# Tuning a minibinder against a Neomegalonema gene transfer agent family protein

The target is a gene transfer agent family protein from Neomegalonema, or possibly one domain of it.

Target sequence: MGFDALMRPAHLEFDWGDGPHRFALPIKQLRELQERTGVGPYALYRRLLSHDWRADDLLETLRLGLIGGGAPPVEALRLVRLHVEGEALVPNVDPALRILAWALLPDPGAGDEIETDKKKPKRRRSRTSSTSEPFTETAS

Starting binder: SEEEYKKIEESLRMLLSGRSKEESEKILSVYRKELAKIIKEGQEYKFEFMVHKVVLSIIYGYSAEELEKILQ

A model of the two together, with the target as the first chain:
Amino acid sequence: MGFDALMRPAHLEFDWGDGPHRFALPIKQLRELQERTGVGPYALYRRLLSHDWRADDLLETLRLGLIGGGAPPVEALRLVRLHVEGEALVPNVDPALRILAWALLPDPGAGDEIETDKKKPKRRRSRTSSTSEPFTETAS
Amino acid sequence: SEEEYKKIEESLRMLLSGRSKEESEKILSVYRKELAKIIKEGQEYKFEFMVHKVVLSIIYGYSAEELEKILQ
């Protein structure tokens, strides 16, 4: 959890539309997203967070997120046509925010233990983290 | 502004939609408490950074207690 926050997986997986899908926005997709929405990715994230989004903000974030997560481009387009264009838009604000935040924001503990700590004050924490795989190999 | 703070709280609530109502309110209470502290101390420039930590903590599935620790 906290100490494994140094490296998170590039993709994020969650149920969306017709089942679980993988999303990621590597730099290639981020640049295309910027071109398609007309704003930098951080400005897009803030626009979503403040409820000032445009329809293409949702469509393109999900489409390019699917492509960055490994979906073929034709399949990504099919999925967003079906599950974004074919349905009410507001429910897609949440997944779009998740995809952008995952790609853009530093881990919440990135400034952790910078200087205030003399190393790890406690270590009793378990690694039963719920979503990702639990333990690393630093087993010692 | 106060209106912006409430819009952002609404987005946080959307991100929390997969959690229980009780857990969601605990997390939102932590956000409101930290926001109030930032405003009281005249440190509004920290608001965006605080919100980043809250958003990603929600996505990681952190508890309200874990979020409090991250924000201190």
């Amino acid at each position: 959890m906290g100490f494994d926050a140094l490296m998170r997986p590039a993709h994020l997986e969650f149920d969306w539309g017709d089942g679980p899908h993988r999303f990621a926005l590597p730099i290639k997709q981020l640049r295309e997203l910027q071109e398609r929405t007309g704003v930098g990715p951080y400005a897009l994230y803030r626009r979503l967070l403040s409820h000032d989004w445009r329809a293409d903000d949702l469509l393109e974030t999900l489409r390019l997120g699917l492509i960055g997560g490994g979906a073929p481009p034709v399949e990504a387009l099919r999925l967003v046509r079906l599950h974004v264009e074919g349905e009410a838009l507001v429910p897609n604000v949440d997944p779009a925010l998740r995809i952008l935040a995952w790609a853009l924001l530093p881990d919440p503990g990135a400034g952790d233990e910078i200087e205030t700590d003399k190393k790890k004050p406690k270590r009793r924490r378990s690694r039963t983290s719920s979503t990702s795989e639990p333990f690393t190999e630093t087993a010692s | 502004s106060e209106e912006e703070y409430k819009k952002i709280e609404e987005s946080l609530r959307m991100l929390l939609s997969g959690r229980s109502k009780e857990e969601s309110e605990k997390i939102l209470s932590v956000y409101r408490k930290e926001l109030a502290k930032i405003i009281k101390e005249g440190q509004e420039y920290k608001f965006e950074f605080m919100v980043h930590k809250v958003v990603l903590s929600i996505i990681y599935g952190y508890s309200a207690e874990e979020l409090e620790k991250i924000l201190q």

Every structure and binding outcome here comes from computational prediction rather than measurement.

## 1. Glu48→Tyr and Val51→Ala

Do Glu48→Tyr and Val51→Ala, in the binder's third helix, improve binding? Yes, a predicted improvement, and this variant becomes the running best. Position 48 trades a salt bridge with target Arg46 for packing against it, while position 51 gives up faint contact with target Tyr45 and Leu49. Binder His52 gains a hydrogen bond to target Tyr45. Aromatic rings often sit well against arginine, but this variant alone cannot assign credit.

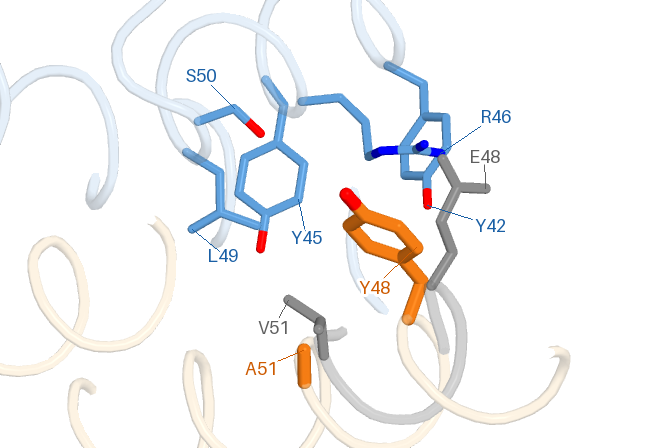
Glu48→Tyr and Val51→Ala, with old side chains gray, new ones orange, and target residues including Tyr45, Arg46 and Leu49 blue. Throughout, dashed lines are the polar contacts of just the one model drawn; a bond that most other predictions lack is treated as absent in the text.

## 2. Leu56→Ile and Ile59→Thr

Should Leu56→Ile and Ile59→Thr, further along that helix, be avoided? Yes, predicted binding drops sharply. Both positions keep their neighbours around target Trp102, but the binder shifts and its Tyr60 loses a hydrogen bond to target Asp107. Branching near the backbone at 56, or a smaller, more polar residue at 59, may fit this largely hydrophobic surface poorly.

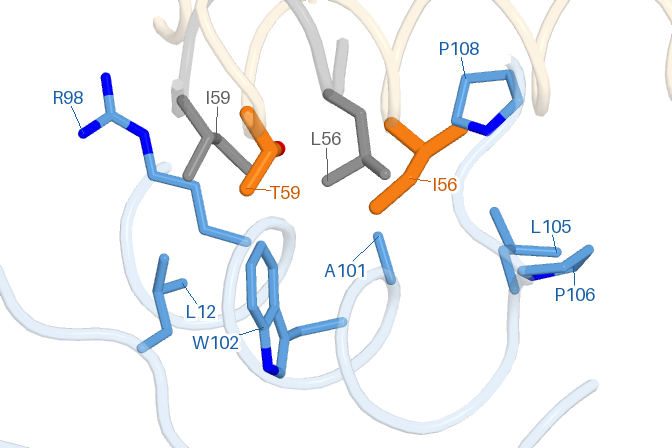
Leu56→Ile and Ile59→Thr beside target Arg98, Trp102 and Leu105.

## 3. Ile8→Val and Val55→Glu

Would Ile8→Val in the first helix and Val55→Glu in the third be a step backward? Yes, predicted binding worsens greatly, and no reliable placement emerges. Previously, binder Ile8 rests against target Leu49, while binder Val55 grazes target Tyr45, Leu49, Ala101 and Leu105. Burying a charge there could be costly, though shortening position 8 may also matter.

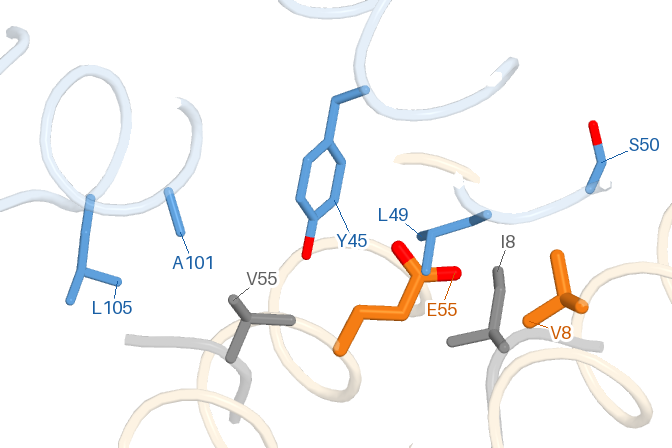
Ile8→Val and Val55→Glu with target Tyr45, Leu49, Ala101 and Leu105.

## 4. Leu56→Arg and Tyr60→Met

Does the variant with Leu56→Arg and Tyr60→Met represent an improvement? No, a predicted regression. Binder Arg56 gains a salt bridge to target Asp107 and a hydrogen bond to the backbone of target Trp102, but leaves target Ala101 and approaches the target's like-charged Arg8. Methionine also loses tyrosine's hydrogen bond to Asp107. The new polar contacts apparently fail to cover these costs.

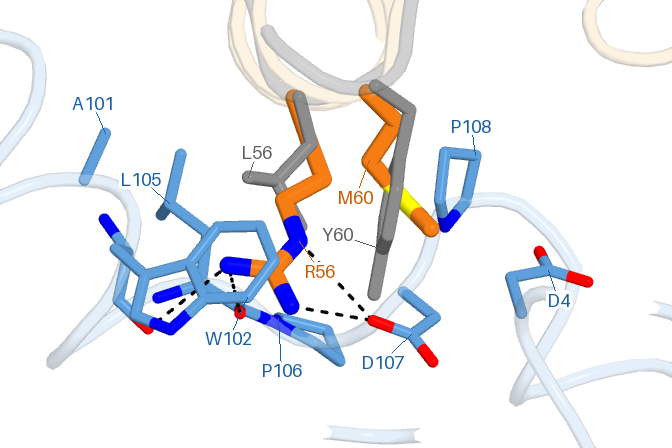
Leu56→Arg and Tyr60→Met near target Ala101, Trp102 and Asp107.

## 5. Glu4→Leu and Tyr60→His

Should Glu4→Leu and Tyr60→His be avoided? Yes, modelled binding drops. Position 4, in the first helix, only brushes target Ser50 either way. Binder His60 hydrogen-bonds to target Arg8 instead of Asp107 and loses contact with target Pro108 as the binder moves. Tyrosine's longer reach may suit this site better.

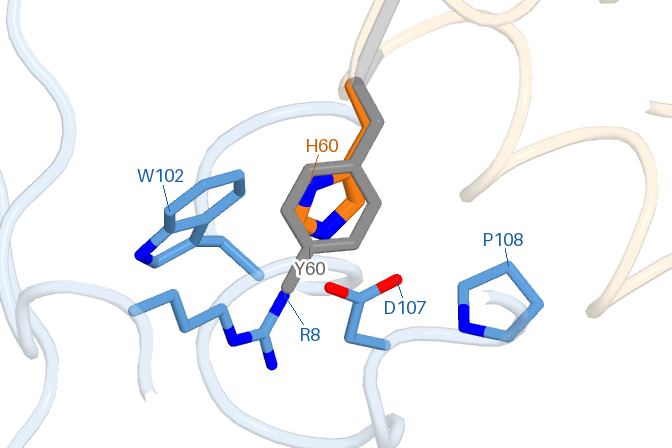
Tyr60→His near target Arg8, Trp102 and Asp107, with the old binder overlaid on the new pose.

## 6. Ala51→Val

Would restoring valine with Ala51→Val be a step backward? No, the prediction is more like standing still, and the running best keeps alanine. Valine regains a light touch on target Leu49, where alanine has no steady contact. Since this variant differs from the start only by binder Tyr48, the earlier gain probably comes from that tyrosine.

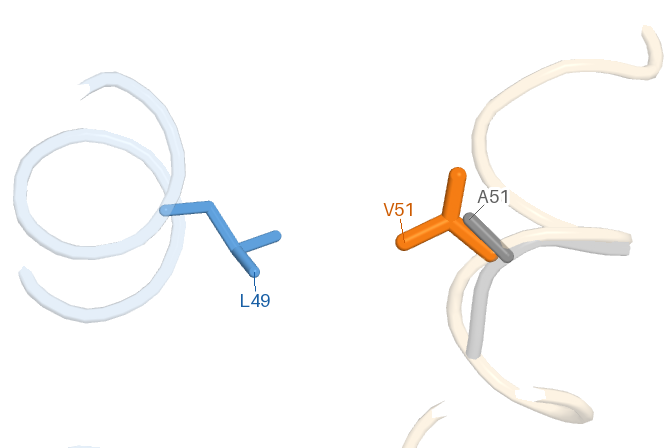
Ala51→Val beside target Leu49.

## 7. Tyr62→Gln

Does Tyr62→Gln, in a binder loop, improve binding? No, the prediction is a regression. Tyrosine lies against target Phe3, whereas glutamine finds no lasting partner, suggesting that the aromatic ring supplies useful packing.

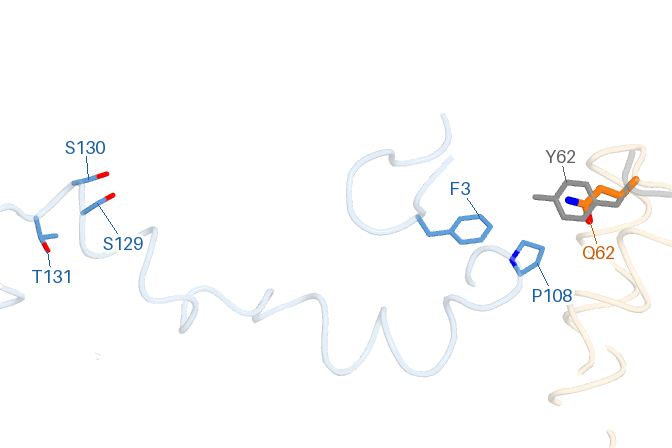
Tyr62→Gln with target Phe3 and Pro108.

## 8. Glu10→Asp and Tyr62→His

Is it best to avoid Glu10→Asp with Tyr62→His? Yes, computed binding falls. Position 10, in the first helix, still meets target His51, but position 62 again loses target Phe3. A smaller, more polar ring seems a poor substitute for tyrosine, although the aspartate could contribute.

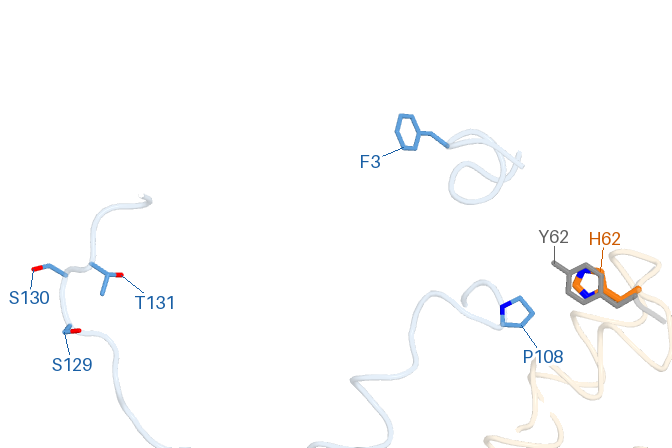
Tyr62→His with target Phe3 and Pro108.

## 9. Leu56→Met

Would Leu56→Met set this binder back? No, it is a predicted step forward, and it joins the running best. Methionine touches the same target residues as leucine: Ala101, Trp102, Leu105 and Pro108. Binder Tyr62 gains contact with that proline as binder Lys53 loses it. A flexible, unbranched hydrophobic chain may simply settle more comfortably into this patch.

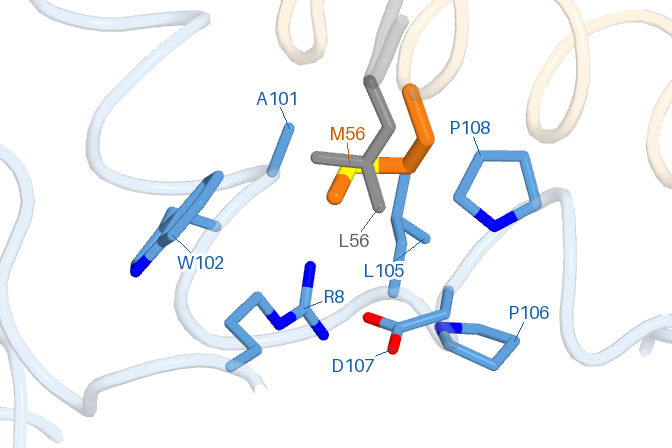
Leu56→Met among target Ala101, Trp102, Leu105 and Pro108.

## 10. Tyr48→Glu and Phe49→Arg

Do Tyr48→Glu and Phe49→Arg amount to an improvement? No; predicted binding is about the same, and neither is kept. Binder Glu48 forms a salt bridge with target Arg46, replacing tyrosine's packing and hydrogen bond, and also bonds to target Tyr42. Position 49 leaves target Thr136 for a hydrogen bond to the backbone of target Gly111. The binder shifts and its His52 loses target Tyr45, so gains and losses may cancel.

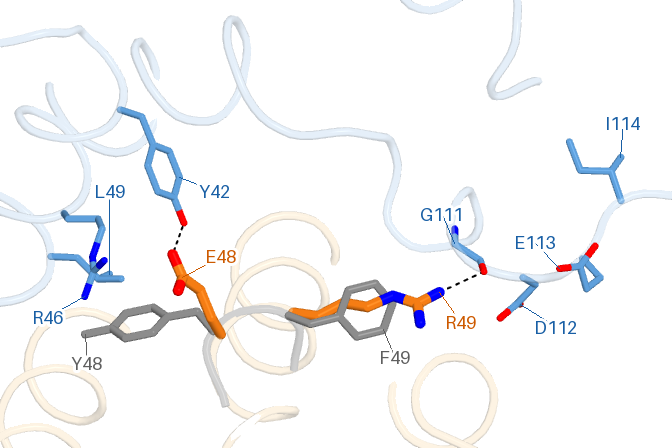
Tyr48→Glu and Phe49→Arg near target Tyr42, Arg46 and Gly111.

## 11. His52→Gly

Should His52→Gly, in the third helix, be avoided? Not necessarily; it is predicted to be neutral, though it is not carried forward. Hydrogen bonds to target Tyr42 and Tyr45 vanish, and in the repositioned binder glycine only skims target Tyr45 and Leu105. Histidine apparently contributes less than its contacts suggest.

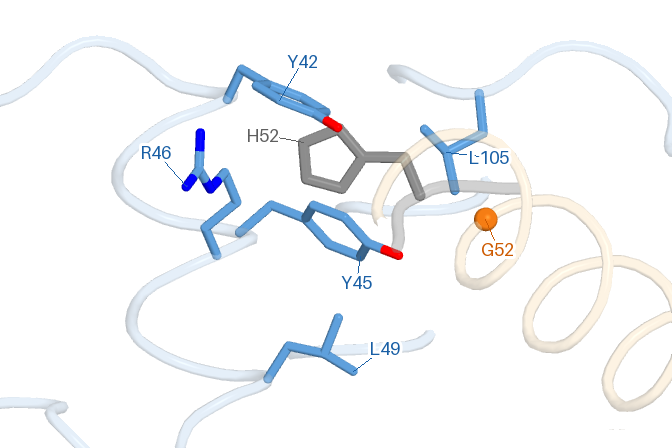
His52→Gly facing target Tyr42, Tyr45 and Leu105.

## 12. Lys46→Arg and Met56→Glu

Would Lys46→Arg and Met56→Glu, both in the binder's third helix, be a step backward? Yes, predicted binding is far worse, and the bound arrangement becomes uncertain. Binder Lys46 has no stable contact to lose, so suspicion falls on the charge replacing methionine beside target Trp102 and Leu105, though the pairing prevents proof.

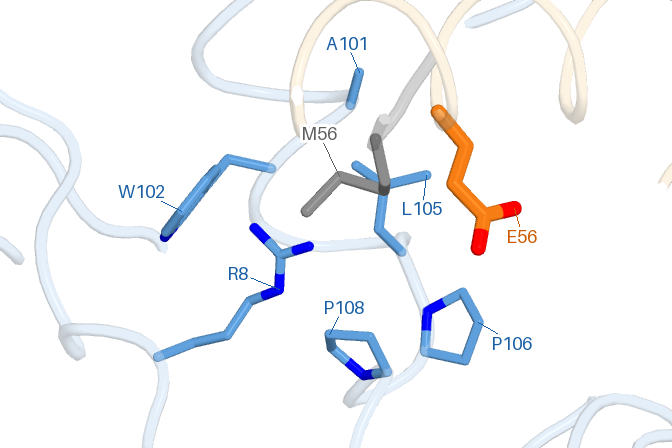
Met56→Glu with target Ala101, Trp102, Leu105 and Pro108.

## 13. Tyr48→Asn

Does Tyr48→Asn improve binding? No, a computed regression. Asparagine keeps a hydrogen bond to target Arg46 but loses the ring's packing. The binder also shifts, its Tyr62 replacing its Tyr60 in bonding to target Asp107. A hydrogen bond alone seems insufficient at position 48.

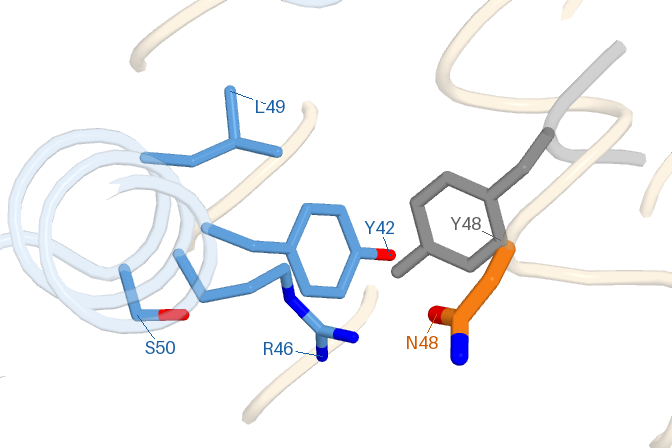
Tyr48→Asn beside target Tyr42, Arg46 and Leu49.

## 14. Leu15→Gln and Ile70→Met

Should Leu15→Gln in the first helix and Ile70→Met in the fourth be avoided? Yes, expected binding drops steeply. Position 15 loses its packing and backbone hydrogen bond with target Arg98, meeting target Asp94 instead, while binder Met14 leaves target Val93. Position 70 keeps target Pro108 and adds Gly109. Disturbing the first helix looks the likelier cause.

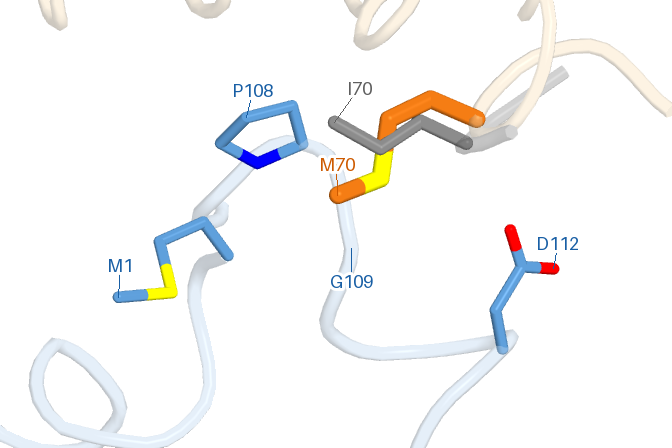
Ile70→Met near target Pro108 and Gly109.

## 15. Arg19→Tyr and His52→Asn

Would Arg19→Tyr and His52→Asn move the binder backward? No, the prediction is a step forward, and both enter the running best. Loop position 19 has no steady target contact before or after. Binder Asn52 keeps the hydrogen bonds to target Tyr42 and Tyr45 without pressing against Tyr42, and the binder shifts, its Leu15 reaching target Leu97. A compact polar residue may fit better, but either change could be responsible.

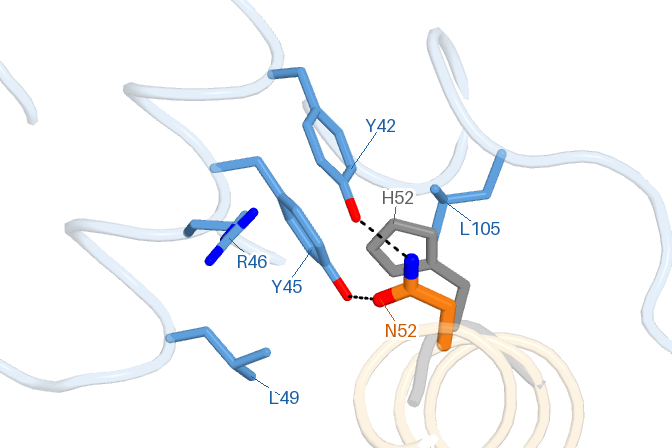
His52→Asn facing target Tyr42, Tyr45 and Leu105.

## 16. Met56→Arg and Tyr60→Gln

Do Met56→Arg and Tyr60→Gln bring an improvement? No, a modelled regression. Binder Arg56 again forms a salt bridge with target Asp107, but loses target Ala101 and sits near target Arg8. Binder Gln60 retains target Trp102 while giving up Asp107 and Pro108. Charge repulsion and lost contacts could both matter.

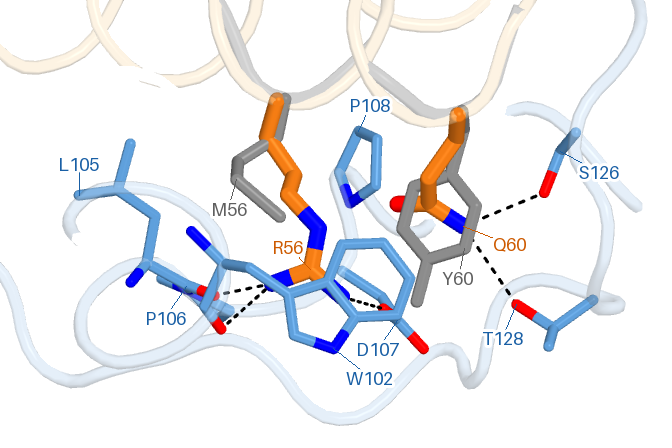
Met56→Arg and Tyr60→Gln near target Trp102, Asp107 and Pro108, with the old binder overlaid on the new pose.

## 17. Lys53→Glu

Should Lys53→Glu, in the third helix, be avoided? Not necessarily; the prediction is neutral, and the running best stands. Lysine's glancing contact with target Pro108 gives way to a hydrogen bond to the backbone of target Gly109. The binder moves and its Met56 loses target Trp102, perhaps offsetting that gain.

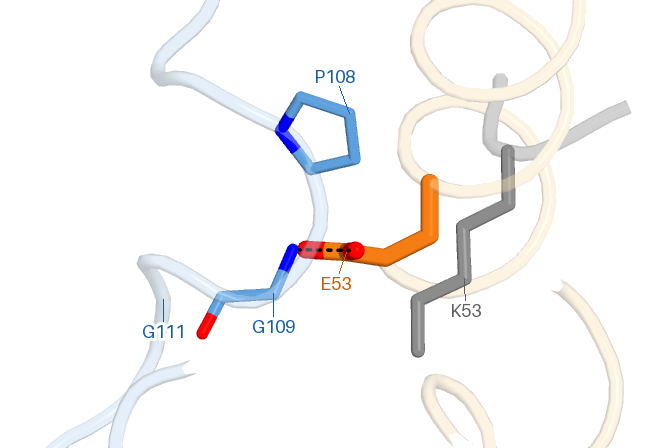
Lys53→Glu beside target Pro108, Gly109 and Gly111.

## What this target wants

The overall best design carries Arg19→Tyr, Glu48→Tyr, Val51→Ala, His52→Asn and Leu56→Met. It is predicted to bind far better than the start, with a confidently modelled interface.

Final binder: SEEEYKKIEESLRMLLSGYSKEESEKILSVYRKELAKIIKEGQEYKFYFMANKVVMSIIYGYSAEELEKILQ

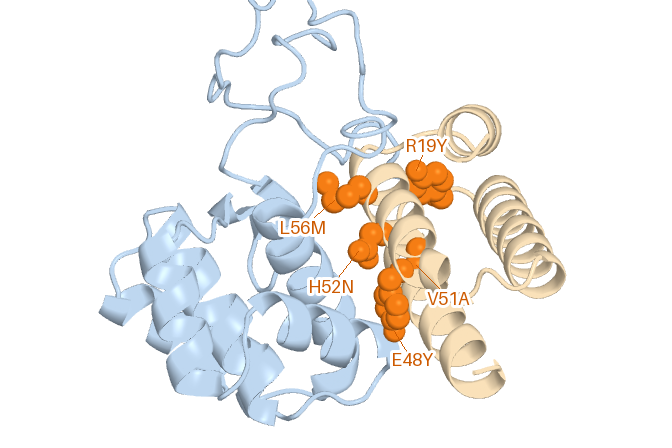
The final complex, with the target pale blue, the binder pale orange, and side chains that differ from the start as orange spheres.

The predictions favor an interface carried by the binder's first and third helices. In the first, binder Lys7, Ile8 and Ser11 meet the target from Leu49 to His51, while the binder's hydrophobic Met14 and Leu15 lie along the target helix from Val90 to Arg98.

In the third, the best-supported choices are tyrosine at 48, against target Arg46, and flexible, hydrophobic methionine at 56, against target Ala101, Trp102, Leu105 and Pro108. Paired changes also point to hydrophobic isoleucine at 59 and to tyrosine at 60, which hydrogen-bonds to target Asp107. Small, polar asparagine suits 52, though that position appears tolerant, as do 51 and 53. In the following loop, tyrosine is favored at 62.

The predictions disfavor asparagine at 48 and variants that put charge at 55 or 56, or replace the side chains at 15, 59, 60 or 62 with smaller or more polar ones. On this target, they generally favor preserving hydrophobic and aromatic packing over trading it for new polar contacts.